# Reading a minibinder's interface with a STAS domain-containing protein

The target, a STAS domain-containing protein: MRASLQVSTQVGPGQAVLRLAGDCDEDTEQSLGESLTKVLAQAPPVLEIDLSGLNFGDSSLLHALLRALRAQESRQGRLVLRGPLSSRVRQLFRQSGTMGVFEDCLEEGGNDGSRRSGTTRSAGGSDVGEVAES

The starting design, a 63-residue minibinder: SEEEEIKEMMKLMEKEAKKFPKNEAINAQYKQFKELVKKGKASLKKLRRYYEIMLELVEMASN

Folding the sequences together gives this model.
């Protein structure tokens, strides 16, 4: 069974959100790329890409995320990558050497009350959070 | 040919990696590309992906 990726977009005042769920691989590259191009054309001041629903990603995911980052930086917009990341996506970033590239835009705190992120201020966040989401 | 395209990508990636010897992401793409070529199992499409990713990273590092 090839990966099934669901891509949804929400555009609001000052922000666009692109939600990814499932598996991202080369078979889903075109679909993801088209959705991303569409959202970026709207020049949102903030683009959030919600990765919390991804179970897997490969180099096609990296390419899309880099496109988004470059586009936002070139227009002085912000990119937010919403976690928590699955262990496989985190490993993708680590093995590709891109963890440092995305670290400043990655927000892994629980979507809510953990505003201190005090426990997640370290790279990788707490073990407890990552395991719970598998 | 595929073989010539792969050789050209590798030459260009090596050139760019030397310009950014301390950039972990850039050098990881080059290293992984070389490993995939050596193993001989990766499709040209996959190899192009690593090349394109490296070019994106190089452009970011240049600005």
């Amino acid at each position: 069974m090839r990966a099934s990726l669901q891509v949804s977009t929400q555009v609001g005042p000052g922000q666009a959100v692109l939600r990814l769920a499932g598996d991202c691989d080369e078979d889903t590259e075109q679909s993801l790329g088209e959705s991303l191009t569409k959202v970026l054309a709207q020049a949102p001041p903030v683009l959030e890409i919600d990765l919390s629903g991804l179970n897997f990603g490969d180099s096609s995911l990296l390419h899309a995320l880099l496109r988004a980052l470059r586009a936002q930086e070139s227009r002085q917009g912000r990119l937010v990558l919403r976690g928590p990341l699955s262990s496989r996506v985190r490993q993708l970033f680590r093995q590709s050497g891109t963890m440092g590239v995305f670290e400043d835009c990655l927000e892994e705190g629980g979507n809510d009350g953990s505003r201190r992120s005090g426990t997640t201020r370290s790279a990788g966040g707490s073990d407890v959070g990552e395991v719970a989401e598998s | 040919s595929e073989e010539e395209e792969i050789k050209e990508m590798m030459k260009l990636m090596e050139k760019e990696a030397k310009k950014f010897p301390k950039n972990e992401a850039i050098n990881a793409q080059y290293k992984q590309f070389k490993e995939l070529v050596k193993k001989g199992k990766a499709s040209l499409k996959k190899l192009r992906r690593y090349y394109e990713i490296m070019l994106e990273l190089v452009e970011m590092a240049s600005n």

The site had two parts. In the first, the binder's third helix ran from R49 to M60 across a helical surface of the target, passing E29, S59, S60 and H63 and reaching L66, L69 and R70. In the second, the binder's second helix, from E24 to Q32, lay against the target's Q95, S96, G97 and T98, with hydrogen bonds to their stretch of backbone.

All structures and effects here were computed, not measured, with each effect resting on a prediction model's assessment of the interface.

## Round 1: M60S

We began on the binder's third helix, where M60 rested against the target's L69 and R70. Replacing it with serine was predicted to destabilize the complex, and the binder could not be placed reliably. Serine is short and polar, so it probably left uncovered the nonpolar surface that methionine had reached.

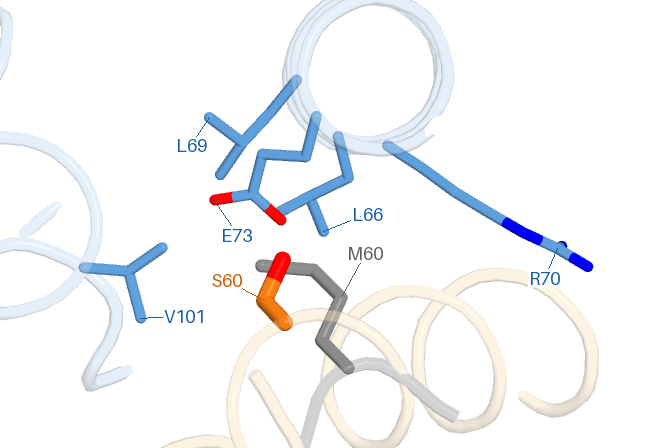
M60S with the target's L66, L69, R70, E73 and V101; in the close-ups, the old side chain is gray, the new one orange and the target's residues blue. These views use one predicted model apiece and draw its polar contacts as dashes; the text follows the consensus of the predictions, so the two can differ.

## Round 2: L57Y

One turn back along that helix, the binder's L57 touched the target's L66. With tyrosine there, predicted affinity decreased sharply, and no dependable arrangement emerged. Two leucines make a snug hydrophobic pair, and a long ring with a polar tip may not have fitted the same space.

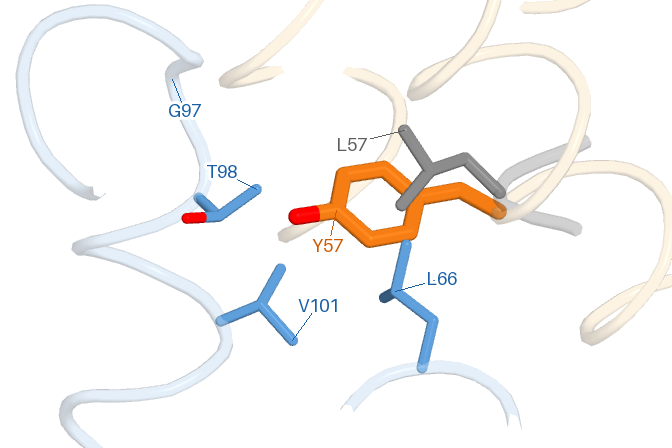
L57Y beside the target's L66, G97, T98 and V101.

## Round 3: M60W

This mutation put tryptophan in place of the binder's M60, the neighbor of the target's L69 and R70. Computed binding went down, and the binder's position became uncertain. Hydrophobicity alone was apparently not enough: a broad, rigid ring cannot adapt to a surface as methionine can.

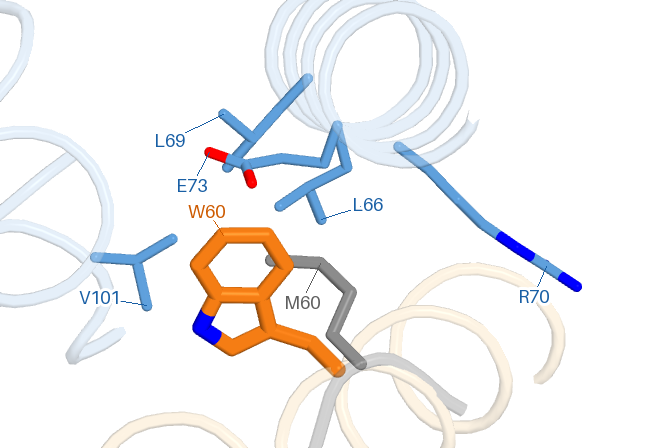
M60W among the target's L66, L69, R70, E73 and V101.

## Round 4: A25V

On the binder's second helix, A25 lay against the target's T98 and made a backbone-to-backbone hydrogen bond with G97. Valine was predicted to diminish binding greatly, leaving no trustworthy model of the complex. That bond needs the chains to come close, and a branched side chain could have held them apart.

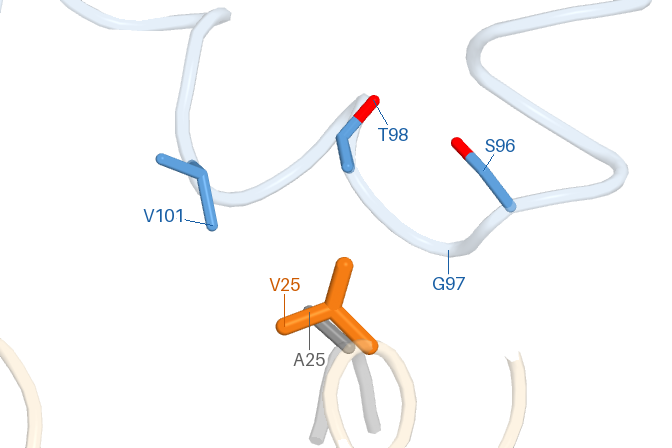
A25V next to the target's S96, G97, T98 and V101.

## Round 5: M60Q

Next, glutamine replaced the binder's M60 at its contact with the target's L69 and R70. Predicted affinity decreased, and the docking was unclear. Glutamine is roughly as long as methionine but ends in a polar amide, which suggested that this spot needed nonpolar character as well as reach.

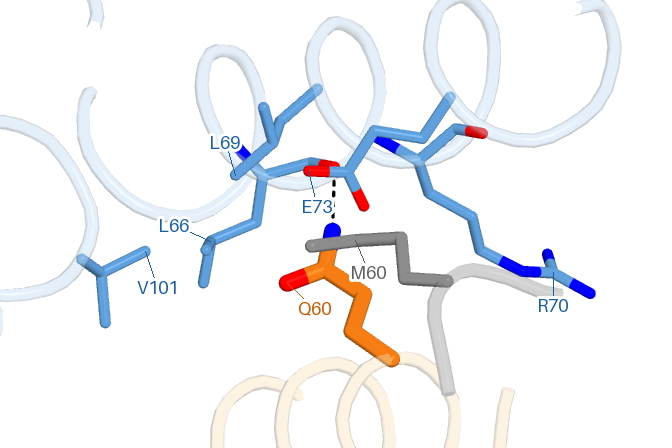
M60Q with the target's L66, L69, R70, E73 and V101 around it.

## Round 6: M60D

Aspartate brought a negative charge to the binder's position 60, where methionine met the target's L69 and R70. It was predicted to destabilize the complex severely, with no reliable placement. A salt bridge to R70 was conceivable, but losing hydrophobic contact and setting a charge beside L69 probably outweighed any such attraction.

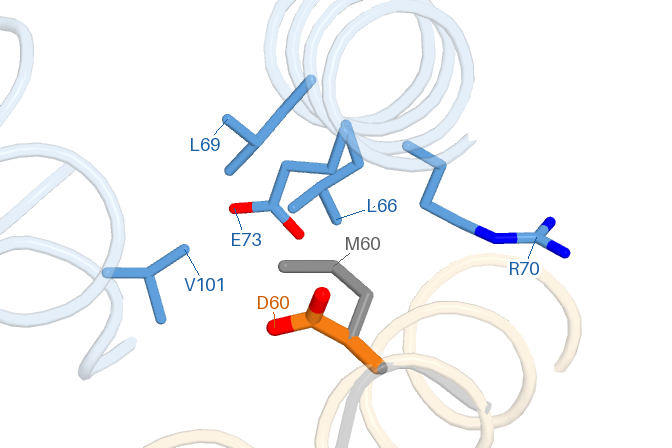
M60D, laid onto the earlier design's pose, with the target's L66, L69, R70, E73 and V101.

## Round 7: E24Y

The binder's E24, on the second helix, leaned against the target's G97. When it became tyrosine, computed binding went down and the model could not settle on an arrangement. The mutation removed a charge and added bulk, and the contacts did not reveal which mattered.

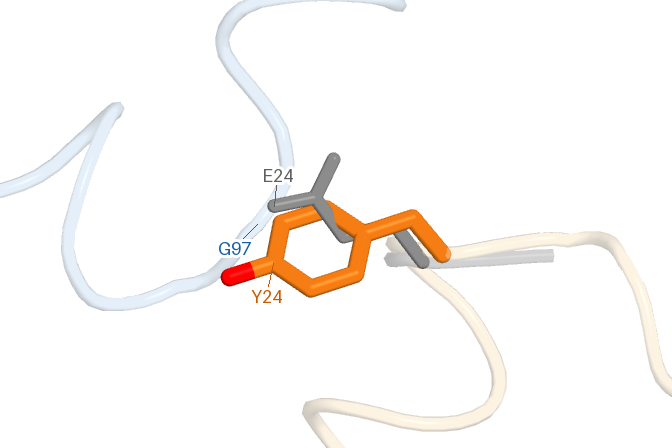
E24Y near the target's G97.

## Round 8: K45R

On the third helix, the binder's K45 only grazed the target's E26 and E29. Arginine was predicted to boost binding. R45 lay against E26 and formed salt bridges with both glutamates. The charge was the same, so the gain likely came from arginine's longer reach and broad guanidinium group, which is well suited to pairing with carboxylates. The K45R variant became the best design so far.

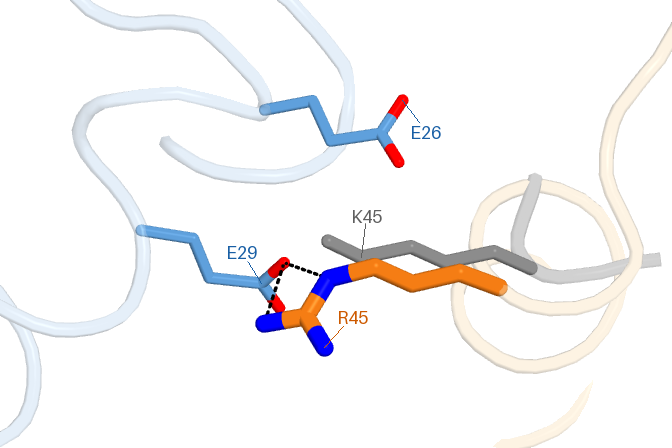
K45R facing the target's E26 and E29.

## Round 9: M60L

With R45 in place, the binder's M60, still touching the target's L69 and R70, was changed to leucine. Predicted affinity increased. L60 kept the same partners, while the binder's E56 gained contact with the target's H63 and L66, and the binder's Y50 lost touch with the target's S59. Leucine is hydrophobic, moderate in size and less flexible than methionine, which may have seated the helix better. M60L was carried forward alongside K45R.

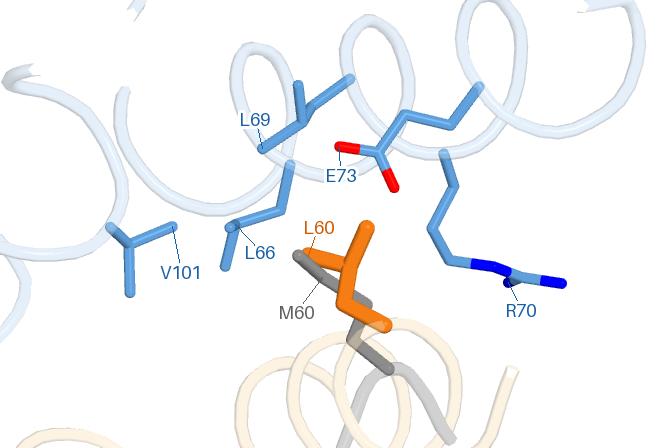
M60L set against the target's L66, L69, R70, E73 and V101.

## Round 10: Q32F

On the second helix, the binder's Q32 made a hydrogen bond to the backbone of the target's Q95. With phenylalanine, computed binding went down steeply, and the binder had no well-defined position. Phenylalanine cannot donate that bond, and its ring may also have been a poor fit at this polar edge.

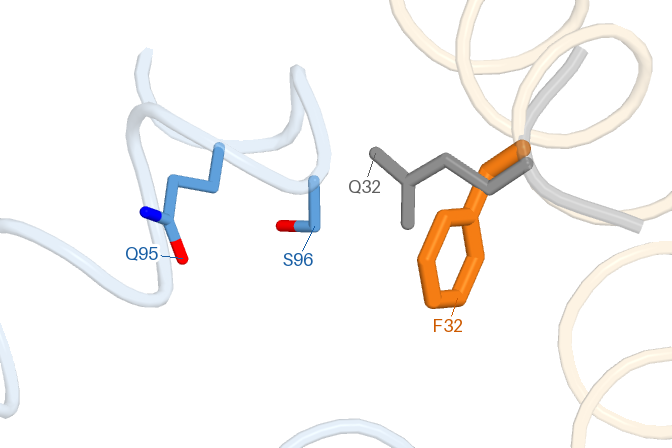
Q32F, laid onto the earlier design's pose, with the target's Q95 and S96.

## Round 11: R49F

The binder's R49 formed a salt bridge with the target's E29, hydrogen-bonded to S59, and lay against S59 and S60. Phenylalanine here was predicted to destabilize the complex strongly. F49 still touched E29, S59 and S60, but the polar bonds were gone, as was the backbone bond from the binder's A25 to the target's G97. Filling the space apparently could not replace charge pairing and hydrogen bonding.

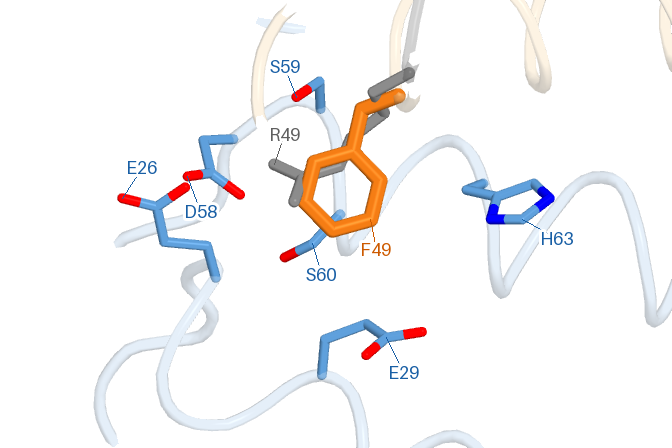
R49F amid the target's E26, E29, D58, S59, S60 and H63.

## Round 12: E52N

A turn further along, the binder's E52 rested on the target's H63. Swapping it for the shorter, neutral asparagine was predicted to stabilize the complex. N52 still touched H63, and the binder's Y50 regained the target's S59. Meanwhile, the binder's Q32 lost its bond to the target's Q95, so that particular bond seemed dispensable, and the binder's E56 left H63. These contacts did not clearly explain the gain. E52N joined the best design so far.

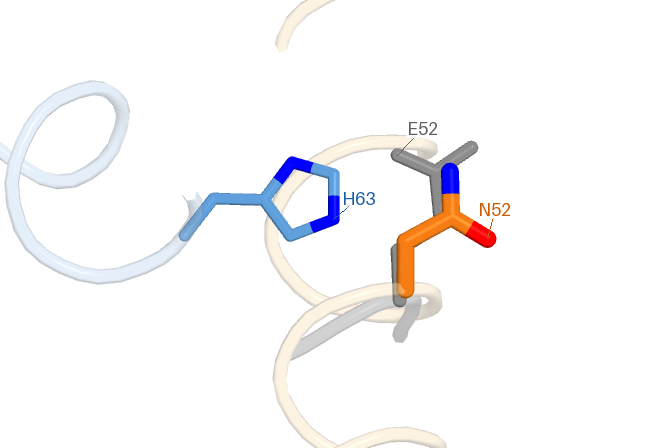
E52N alongside the target's H63.

## Round 13: E24K

This round reversed the charge of the binder's E24, which lay against the target's G97. Predicted affinity decreased by a wide margin. K24 only brushed G97. Since neutral tyrosine had also fared poorly, glutamate's negative charge may have been useful, although it had no salt bridge to account for this.

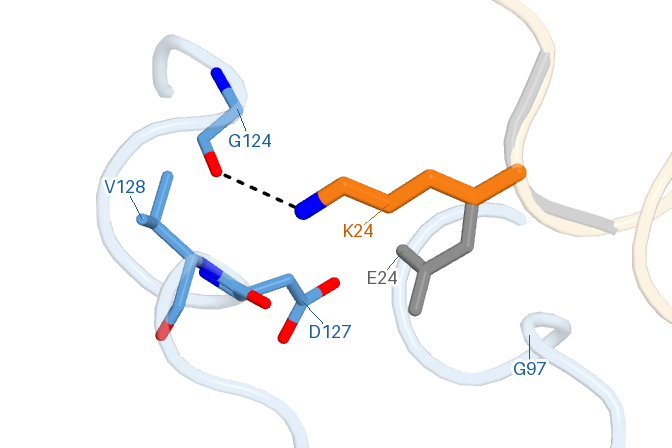
E24K, with the old binder laid onto the new pose, and the target's G97, G124, D127 and V128.

## Round 14: E24Y

Tyrosine again replaced the binder's E24 beside the target's G97, now in a design carrying K45R/E52N/M60L. It was predicted to diminish binding greatly. Y24 touched G97, but the binder shifted on the target. The ring may have been accommodated only at the expense of the fit elsewhere.

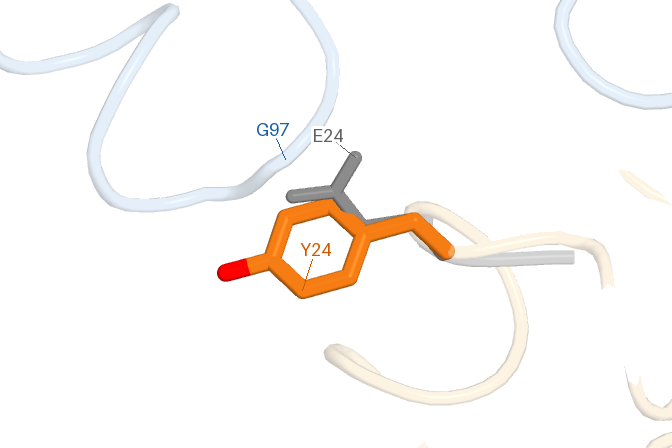
E24Y in the updated binder, beside the target's G97.

## Round 15: L60S

The binder's L60, in contact with the target's L69 and R70, was shortened to serine. Computed binding went down sharply, and the arrangement was again uncertain. As in round 1, the likely cause was lost hydrophobic cover, for which the intervening mutations did not compensate.

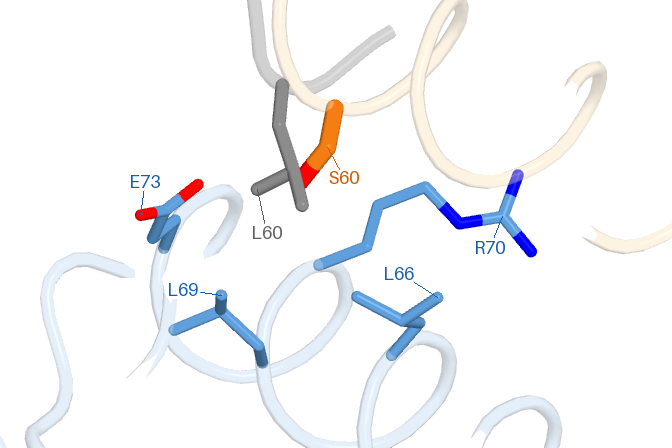
L60S with the target's L66, L69, R70 and E73.

## Round 16: E56L

The binder's E56, on the third helix, touched the target's L66 and R67 and formed a salt bridge with R70. With leucine in its place, predicted affinity increased. L56 lay against L66, R67 and R70, and the binder's E59 took up the salt bridge to R70. Arginine has a nonpolar stalk beneath its charged tip, so leucine probably extended the hydrophobic patch while a neighbor satisfied the charge. E56L was kept.

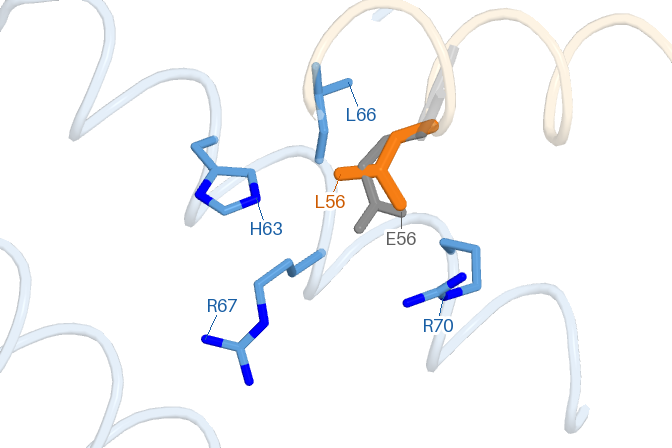
E56L across from the target's H63, L66, R67 and R70.

## Round 17: K46S

The binder's K46, also on the third helix, made only a glancing contact with the target's E133. Serine left computed binding essentially unchanged. S46 had no consistent partner, while the binder's R45 picked up contact with the target's E26. The lysine probably contributed little, and the best design so far stayed as it was.

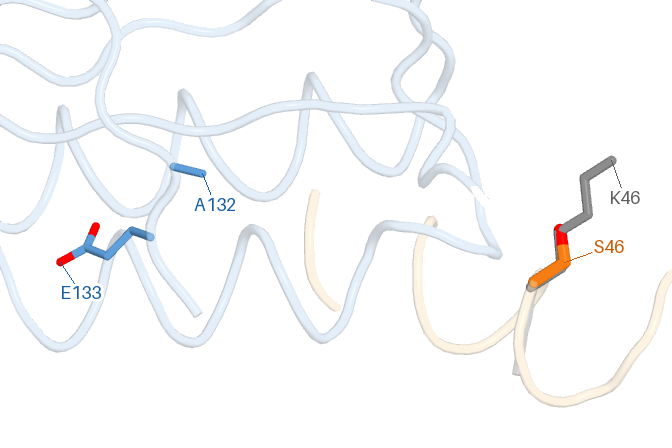
K46S near the target's A132 and E133.

## Round 18: A28H

On the second helix, the binder's A28 lightly touched the target's S96 and G97. Histidine was predicted to destabilize the complex, and A28 was retained. H28 did lie against Q95 and S96 and hydrogen-bond to the Q95 backbone, so added contacts did not guarantee a gain. Its bulk may have disturbed the helix's close approach.

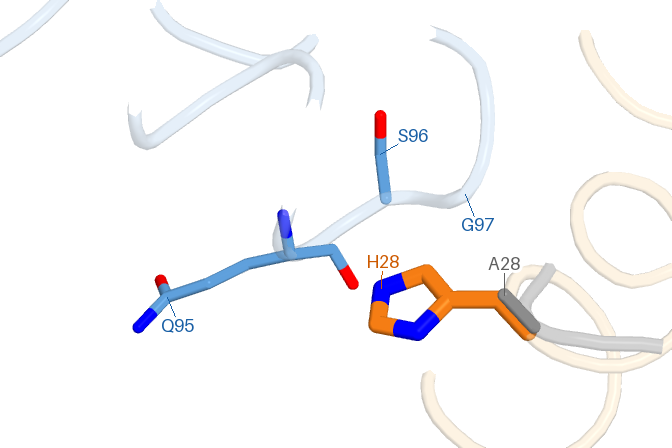
A28H with the target's Q95, S96 and G97.

## The overall best design

The best design carried K45R/E52N/E56L/M60L, all on the third helix. Its predicted affinity was far higher than that of the start, and its interface was modelled with confidence.

Its sequence: SEEEEIKEMMKLMEKEAKKFPKNEAINAQYKQFKELVKKGKASLRKLRRYYNIMLLLVELASN

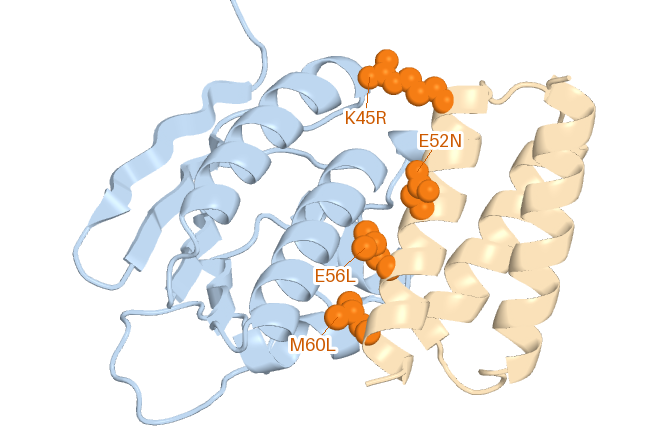
The whole final complex, with the target pale blue, the binder pale orange and the side chains that differ from the start as orange spheres.

## What this target wants from a binder

The predictions favored a third helix with a charged end and a hydrophobic end. At the charged end, the binder's R45 and R49 engaged the target's E26 and E29, and R49 also hydrogen-bonded to S59. Arginine did better than lysine at 45 and far better than phenylalanine at 49. Nearby, asparagine was preferred to glutamate at 52, while lysine and serine served about equally at 46.

At the hydrophobic end, the binder's I53, L56, L57 and L60 covered the target's surface around L66, L69 and R70, with the binder's E59 pairing with R70. The predictions favored medium-sized aliphatic side chains here, and disfavored large rings at 57 and 60 and polar or acidic residues at 60.

On the second helix, they favored keeping alanine at 25 and 28, probably to allow a close approach to the target's backbone around S96 and G97. Glutamate was preferred at 24, and glutamine at 32, where it finally bonded to the backbone of the target's E133. Added bulk on this face, or a reversed charge at 24, lowered predicted affinity.